# Side-chain chemistry at a nanobody–monooxygenase interface

A surface that mixes aromatic and aliphatic side chains with charged groups and exposed backbone poses a double problem: a binder must cover the nonpolar parts without stranding the polar ones. Here that surface belongs to an antibiotic biosynthesis monooxygenase from Gammaproteobacteria, and the binder is a nanobody. All structures and binding effects below are computed, not measured.

Target: MYVVANRVPVAAEWHDAFEERFRARAGQVDLQPGFVRMEILRPDSEDGVYIVLTHWQDKAAFENWVGSDDFKIAHQNPLPKEAFTGPGKLERHTAIIVSEKS

Starting nanobody: ELQLVESGGGLVQAGGSLTVSCAASGFAVSKNFVGWSRQAPGKERELVAMIYSPSFIDYADTVEGRFTISRDNAKNTLYLQMNSLKPEDTAMYYCVAVLPDGPSRPYGEYDYWGQGTQVTVSG

In silico complex, binder last:
């Protein structure tokens, strides 16, 4: 499992708008080949960041998403620069140990 | 007429720093996916960094934590700040762009390329 965490520092007055963009979007990433799941993680602290967490079957599935028309549609009209208190930080991991409730 | 013109390359000692620039004309860096790709002699081109949006910036694993991509929308210019340079960073550095409203492209392929600026890290 290939796991991508995009850490996004969102300005406080833009939290609702940021979350709404994910609720309003029409299944674009959810339909990509090799997509497993997405979670939008809201920080519990005032100085925390959002995490857009996606799970993919492999690295190629994520890269095919970034190259897709649906990715371009999702990113061609971003929130304005003022919505963010800093740049996004994209982190990539391979899940090597997975434990689930039986 | 879309053009990407890189500058600021040169010779630098290992552990040093260098900033390369890309002046864009014919499109706005603020409205397109912009970044840097590099090619070392005898090697394949590789992504260095891409800005897809203010909230989605991708770096190659080999440069993460050492390189910073940025843009100045008023000057229509893209920058790459390179710190803690290593001999393996020696390459031709290309400014690249992808049009968001253009056709899909495989990861690591771009609509536009500059002519490149050479960065050589010695030591």

Numbering is sequential along each chain, and residues are the binder's unless marked as the target's. Each round modifies the parent, the best design so far.

## CDR2 and CDR3 across the helical face

Round 1 tests Tyr52Val/Asp101Thr/Ser104Lys. Tyr52 rests on target Val66 and Phe71, Asp101 has no stable partner, and Ser104 meets target Ser68 and Asp69. Following these substitutions, the complex shows about the same predicted binding. Val52 reaches target Phe71 and His75, Thr101 stays free, and Lys104 loses the backbone hydrogen bond to target Asp69, which appears dispensable. The parent is kept.

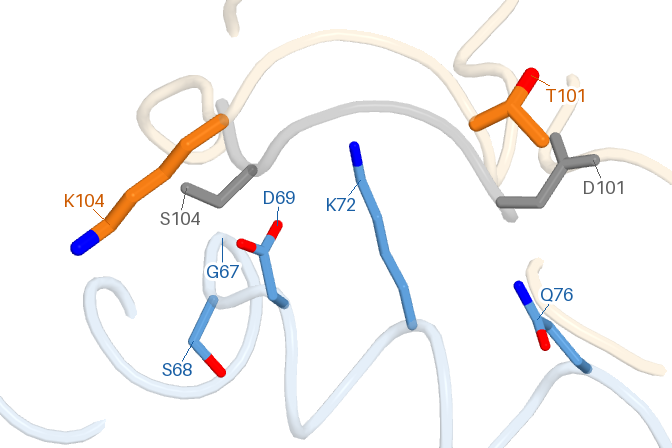
Ser104Lys and Asp101Thr near target Asp69 and Gln76, with old side chains gray, new ones orange and target residues blue. In every panel, a dashed line is a polar contact in that particular model; the text follows the consensus of the predictions, so the two can differ.

Round 2 tests Ser53Ile/Arg105Ile. Ser53 touches target Pro78, and Arg105 bonds backbone to backbone with target Gly67. This variant is predicted to bind far more loosely. It cannot be placed reliably, so contacts offer no explanation.

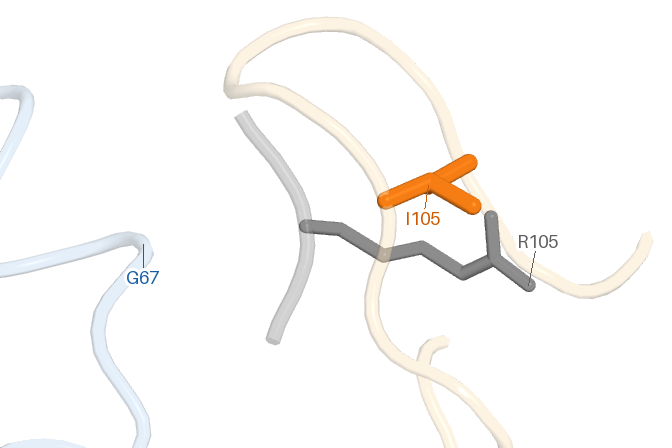
Arg105Ile beside target Gly67, overlaid on the parent's pose.

Round 3 tests Val98Trp/Tyr107Asp. Val98 grazes target Lys72, while Tyr107 covers target Glu63 and Val66 and hydrogen-bonds to target Arg92. Introduced into the parent, the pair loosens modelled binding. Trp98 gains packing against target Gly67, Ser68 and Lys72, but Asp107 disengages. A short carboxylate probably suits this partly acidic, partly nonpolar patch poorly.

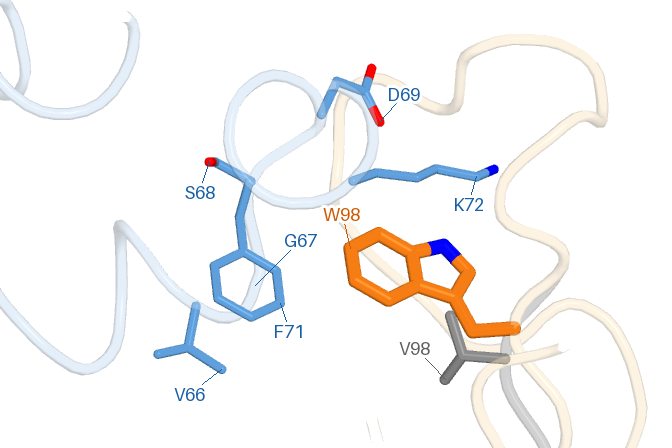
Val98Trp among target Gly67, Ser68 and Lys72.

Round 4 tests Phe33Leu/Ser55Asp/Phe56Val. Phe33, in CDR1, meets target Phe71, Lys72 and His75; Ser55 meets target Asn6, Val8 and Phe84; Phe56 nestles among target Phe62, Phe71, His75 and Leu90. Modelling suggests a large loss of affinity, and no dependable pose emerges. Removing aromatic rings and placing a charge beside nonpolar groups could both contribute.

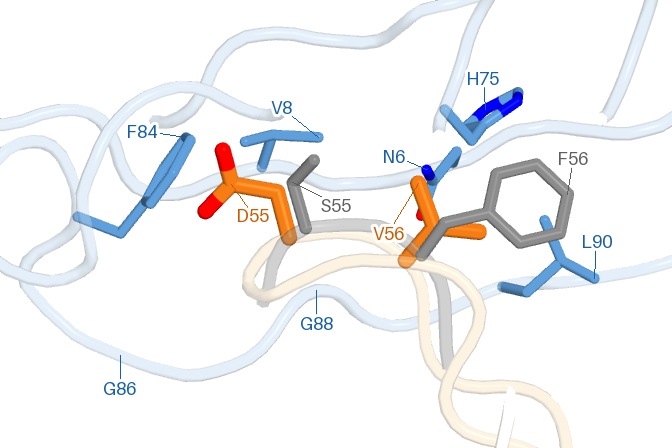
Phe56Val and Ser55Asp near target Val8, Phe84 and Leu90, overlaid on the parent's pose.

## The target loop around Gly88 and the helical rim

Round 5 tests Pro54Ile. Pro54 lies against target Pro78 and Phe84 and shares a backbone hydrogen bond with target Gly88. Following the substitution, predicted binding improves, and the variant becomes the parent. Ile54 keeps that bond and packs against target Phe84 and Gly86, perhaps fitting this loop better than rigid proline. Elsewhere, Pro100 gains a backbone bond to target Gln76, while Ile57 eases off target Pro87.

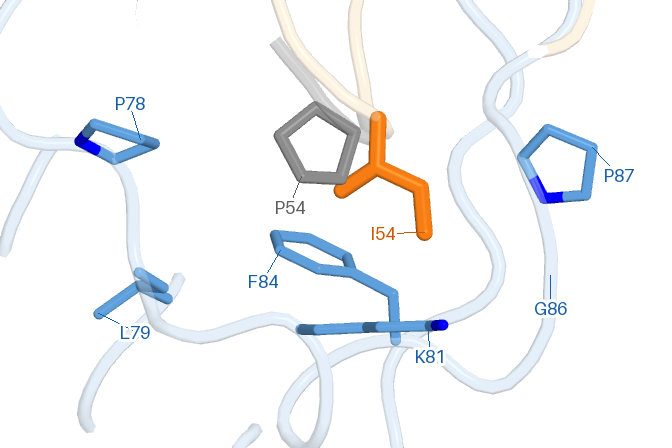
Pro54Ile beside target Pro78, Phe84 and Gly86.

Round 6 tests Asp101Gln/Pro103Gln/Arg105His. Asp101 and Arg105 now only brush target Gln76 and Gly67, respectively, and the Pro103 backbone bonds to target Lys72. The variant is expected to bind much like the parent, which stays. These contacts persist, probably because they depend little on side chains.

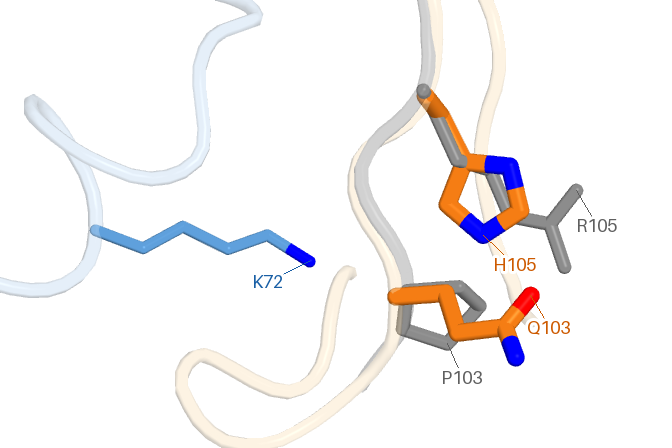
Pro103Gln and Arg105His with target Lys72.

Round 7 tests Tyr52Phe, removing the hydroxyl from a ring lying on target Val66 and Phe71. Built into the parent, it roughly preserves computed binding and is not adopted. Phe52 packs as before, and Tyr107 loses its hydrogen bond to target Arg92, suggesting that neither the hydroxyl nor that bond is essential.

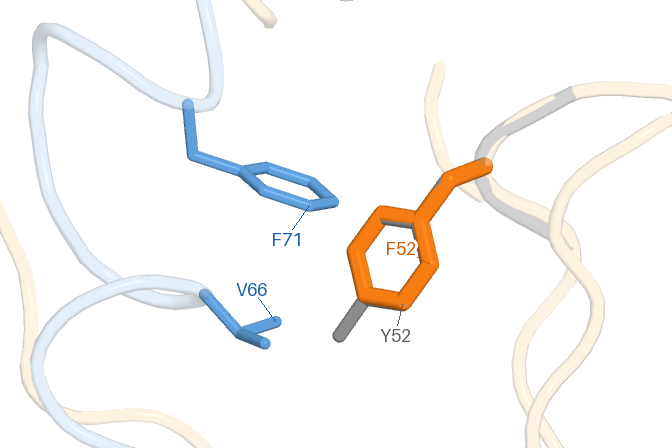
Tyr52Phe against target Val66 and Phe71.

Round 8 tests Ile54Tyr/Tyr107His. Ile54 contacts target Phe84, Gly86 and Gly88; Tyr107 contacts target Glu63, Val66 and Arg92. Modelling suggests that affinity is largely retained, and the parent stands. Tyr54 additionally reaches target Lys81 and Pro87. His107 keeps the packing without the hydrogen bond, so another flat ring may suffice there.

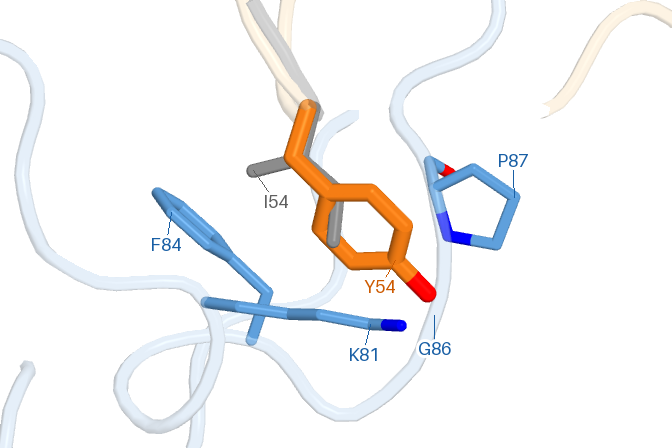
Ile54Tyr with target Lys81, Phe84, Gly86 and Pro87.

## The aromatic cluster and its neighbours

Round 9 tests Phe33His/Asp58Leu. Phe33 leans on target Phe71, Lys72 and His75; Asp58 touches target Leu90 and forms a salt bridge with target Arg92. Following the change, the complex shows impaired predicted binding. His33 makes no lasting contact, and Leu58 exchanges the bridge for packing. Either loss might outweigh the new salt bridges from Asp61 to target Lys59 and Arg92.

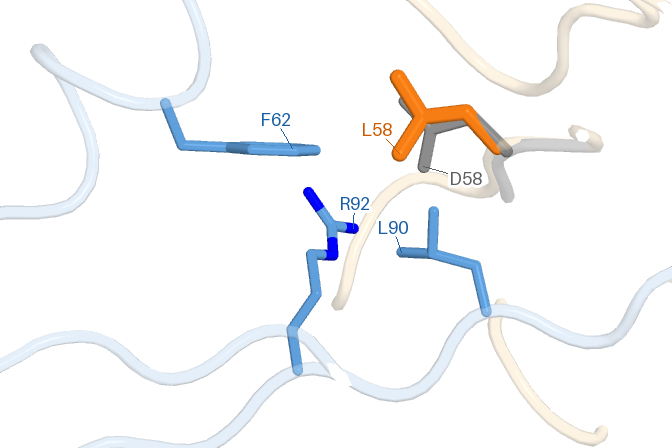
Asp58Leu near target Phe62, Leu90 and Arg92.

Round 10 tests Leu99Gln/Tyr107Leu. The Leu99 backbone bonds to target Lys72, and Tyr107 spans target Glu63, Val66 and Arg92. This variant is predicted to bind more loosely. Gln99 keeps its bond, whereas Leu107 retains only target Glu63. Comparison with His107 points to the lost cover over target Val66.

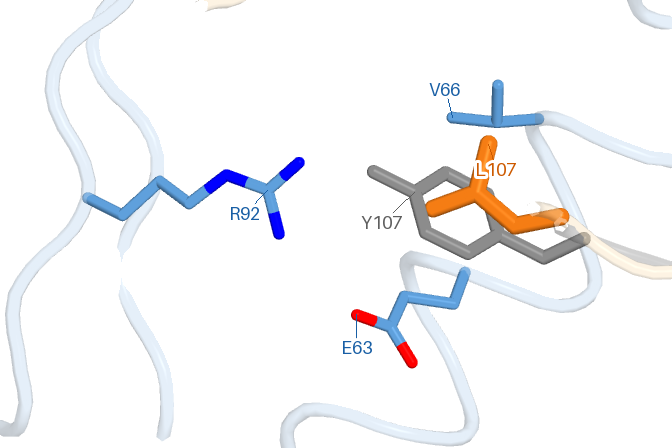
Tyr107Leu with target Glu63, Val66 and Arg92.

Round 11 tests Ser53Arg/Leu99Val. Ser53 skims target His75 and Pro78, and Leu99 holds target Lys72 through its backbone. Placed in the parent, the pair greatly loosens modelled binding. Yet Val99 keeps the bond, and Arg53 adds packing and hydrogen bonds to the backbone of target His75 and Gln76. The contacts do not explain the loss, though confining a large charged group may be costly.

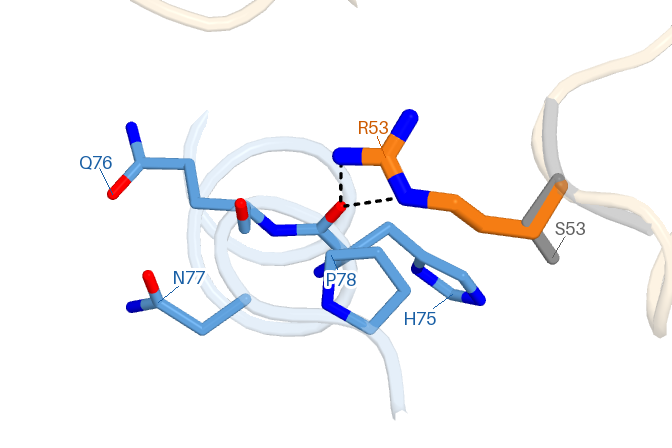
Ser53Arg beside target His75, Gln76 and Pro78.

Round 12 tests Phe56His/Asp58Gln. Phe56 sits among target Phe62, Phe71, His75 and Leu90, and Asp58 pairs with target Arg92. Modelling suggests that affinity falls sharply, leaving the binding geometry uncertain. A more polar ring and the missing negative charge are both plausible causes.

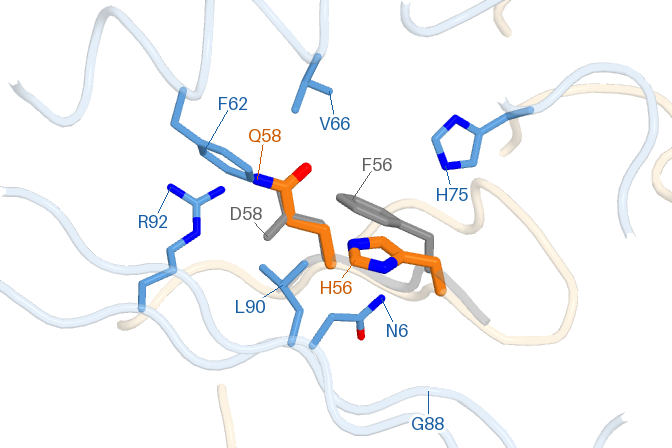
Phe56His and Asp58Gln near target Phe62, Leu90 and Arg92, overlaid on the parent's pose.

Round 13 tests Phe56Trp/Asp101Asn/Tyr107Ser. Phe56 occupies the same aromatic cluster, Asp101 grazes target Gln76, and Tyr107 covers target Glu63 and Val66. Following these substitutions, predicted binding is severely impaired. Trp56 additionally reaches target Trp65 and Asn101 changes little, but Ser107 nearly detaches and Leu99 loses its bond to target Lys72. Crowding at 56, the missing ring at 107, or both may be responsible.

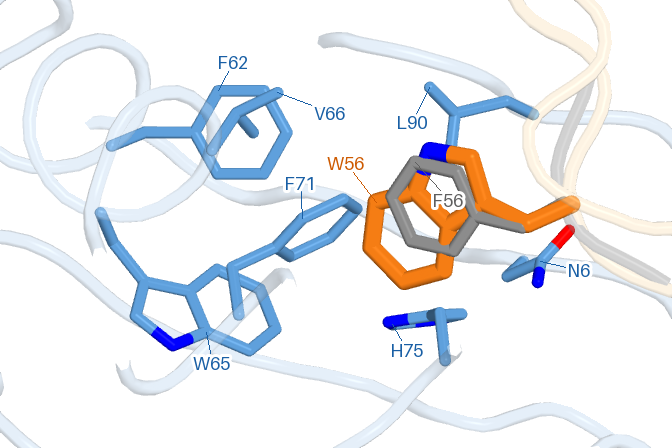
Phe56Trp among target Phe62, Trp65, Phe71 and His75.

## Around target Lys72 and His75

Round 14 tests Leu99Glu/Pro103Gln, at residues whose backbones bond to target Lys72. The variant is expected to bind about as well as the parent, which is retained. Both bonds survive, consistent with their needing no particular side chain.

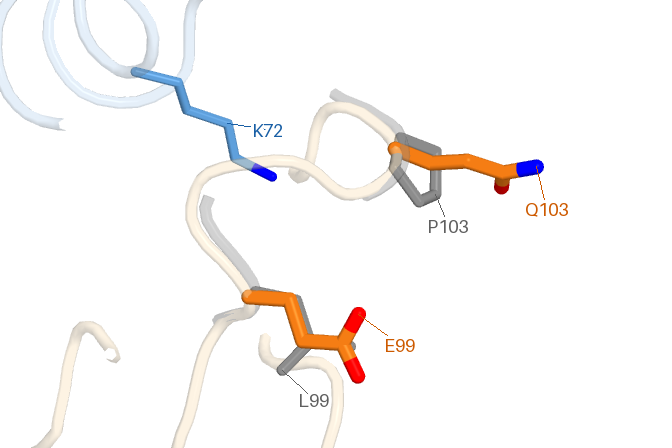
Pro103Gln and Leu99Glu around target Lys72.

Round 15 tests Ser53Thr/Gly102Lys/Ser104Ala. Ser53 lightly touches target His75 and Pro78, the Gly102 backbone bonds to target Lys72, and Ser104 hydrogen-bonds to target Asp69. Engineered into the parent, the set tightens predicted binding and is carried forward. Thr53 packs more fully, Lys102 keeps the backbone bond, and Ala104 settles against target Ser68 and Asp69, bonding to the latter through backbone. Closer fit of small side chains may help, but no substitution is isolated.

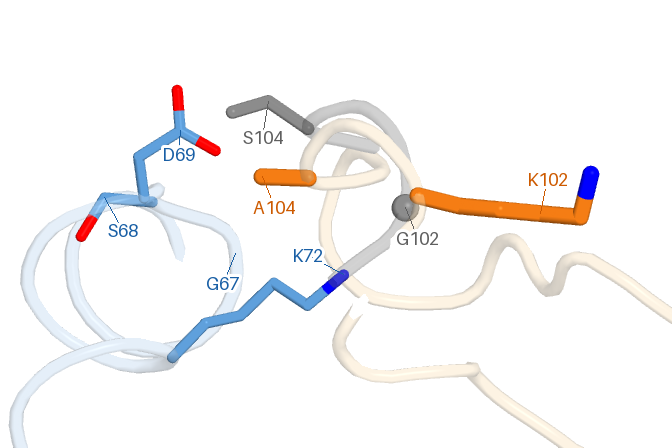
Ser104Ala and Gly102Lys with target Ser68, Asp69 and Lys72.

Round 16 tests Phe33Thr/Ile57Thr. Phe33 rests on target Phe71, Lys72 and His75, whereas Ile57 only skirts target Pro87, Gly88 and Leu90. Modelling suggests a large drop in affinity, with no trustworthy placement. Losing the well-packed ring is the likelier cause, although Thr57 may contribute.

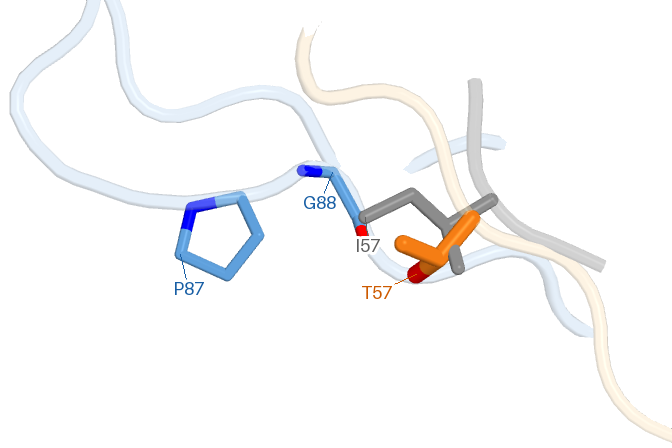
Ile57Thr near target Pro87 and Gly88, overlaid on the parent's pose.

Round 17 tests Lys102Trp, where the backbone bonds to target Lys72. Following the substitution, the complex shows weaker computed binding. The bond remains, while Phe56 loses a contact that it makes with target Trp65 in this parent. Local contacts give no explanation; the bulky indole may disturb the loop.

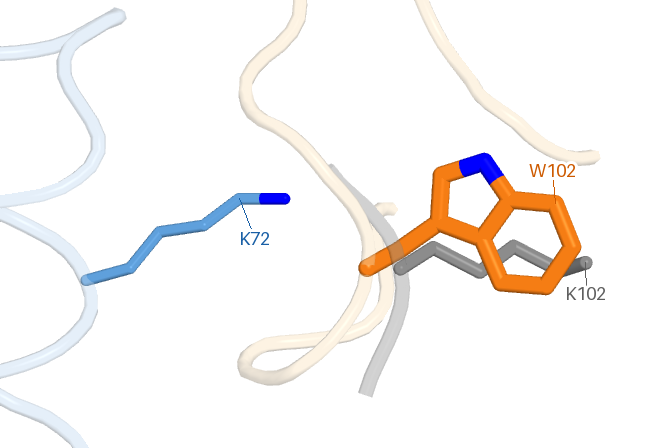
Lys102Trp beside target Lys72.

Round 18 tests Val98Gln/Pro100Met. Val98 scarcely reaches target Lys72, and Pro100 meets target Gln76 through packing and a backbone bond. This variant is predicted to bind more tightly and becomes the parent. Gln98, Met100 and Ala104 now all press against target Lys72, and Met100 still touches target Gln76 without the bond. Enclosing the lysine's aliphatic stem plausibly explains the joint gain. Phe56 again leaves target Trp65, so that contact seems inessential.

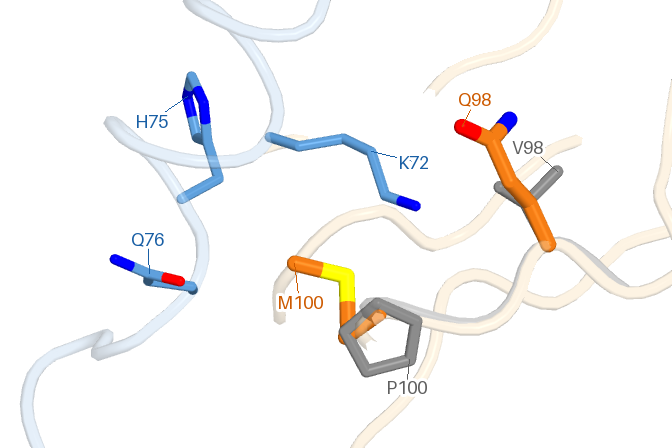
Pro100Met and Val98Gln with target Lys72, His75 and Gln76.

Round 19 tests Phe33Trp/Thr53Ile. Phe33 contacts target Phe71, Lys72 and His75; Thr53 contacts target His75 and Pro78. Introduced into the parent, the pair loosens modelled binding. Ile53 keeps its partners, but Trp33 loses target His75 and Asp58 slips off target Leu90. Extra bulk at either position may shift the fit.

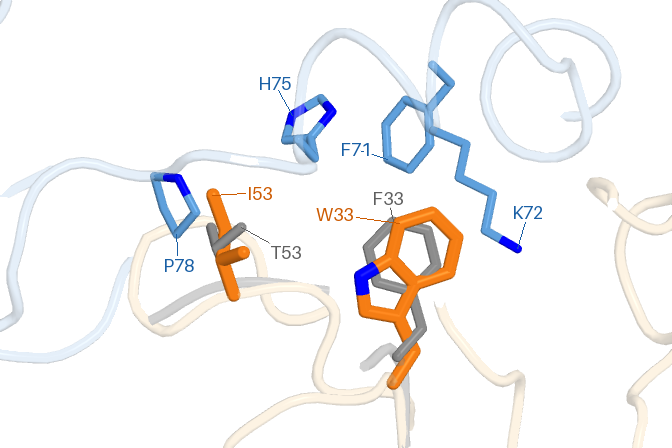
Phe33Trp and Thr53Ile near target Phe71, His75 and Pro78.

## The whole interface

The best design is that of round 18, carrying Ser53Thr/Pro54Ile/Val98Gln/Pro100Met/Gly102Lys/Ser104Ala. Its interface is modelled with confidence, and its predicted binding is far better than the starting nanobody's.

Final sequence: ELQLVESGGGLVQAGGSLTVSCAASGFAVSKNFVGWSRQAPGKERELVAMIYTISFIDYADTVEGRFTISRDNAKNTLYLQMNSLKPEDTAMYYCVAQLMDKPARPYGEYDYWGQGTQVTVSG

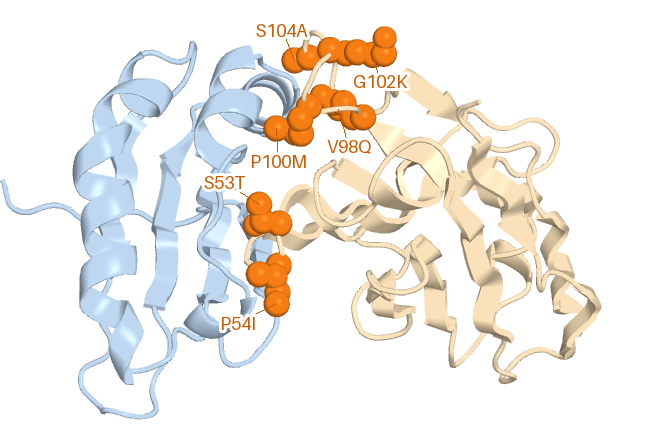
The final complex, with the target pale blue, the binder pale orange and side chains that differ from the start as orange spheres.

The predictions favor phenylalanine at 33 and 56, against the target's Phe71 and His75, a flat ring at 107 over target Val66, and Asp58 opposite target Arg92. Around this core they favor isoleucine at 54, compact residues such as Thr53 and Ala104, and flexible Gln98 and Met100 enclosing target Lys72. Positions 52, 101 and 103 appear tolerant, and 99 accepts glutamate.

They disfavor shrinking, enlarging or adding polarity to either core phenylalanine, removing the ring at 107, and placing a large residue at 53 or tryptophan at 102. Apart from those at 54 and 102, these preferences are inferred from combined substitutions. Additional contacts alone do not ensure better predicted binding.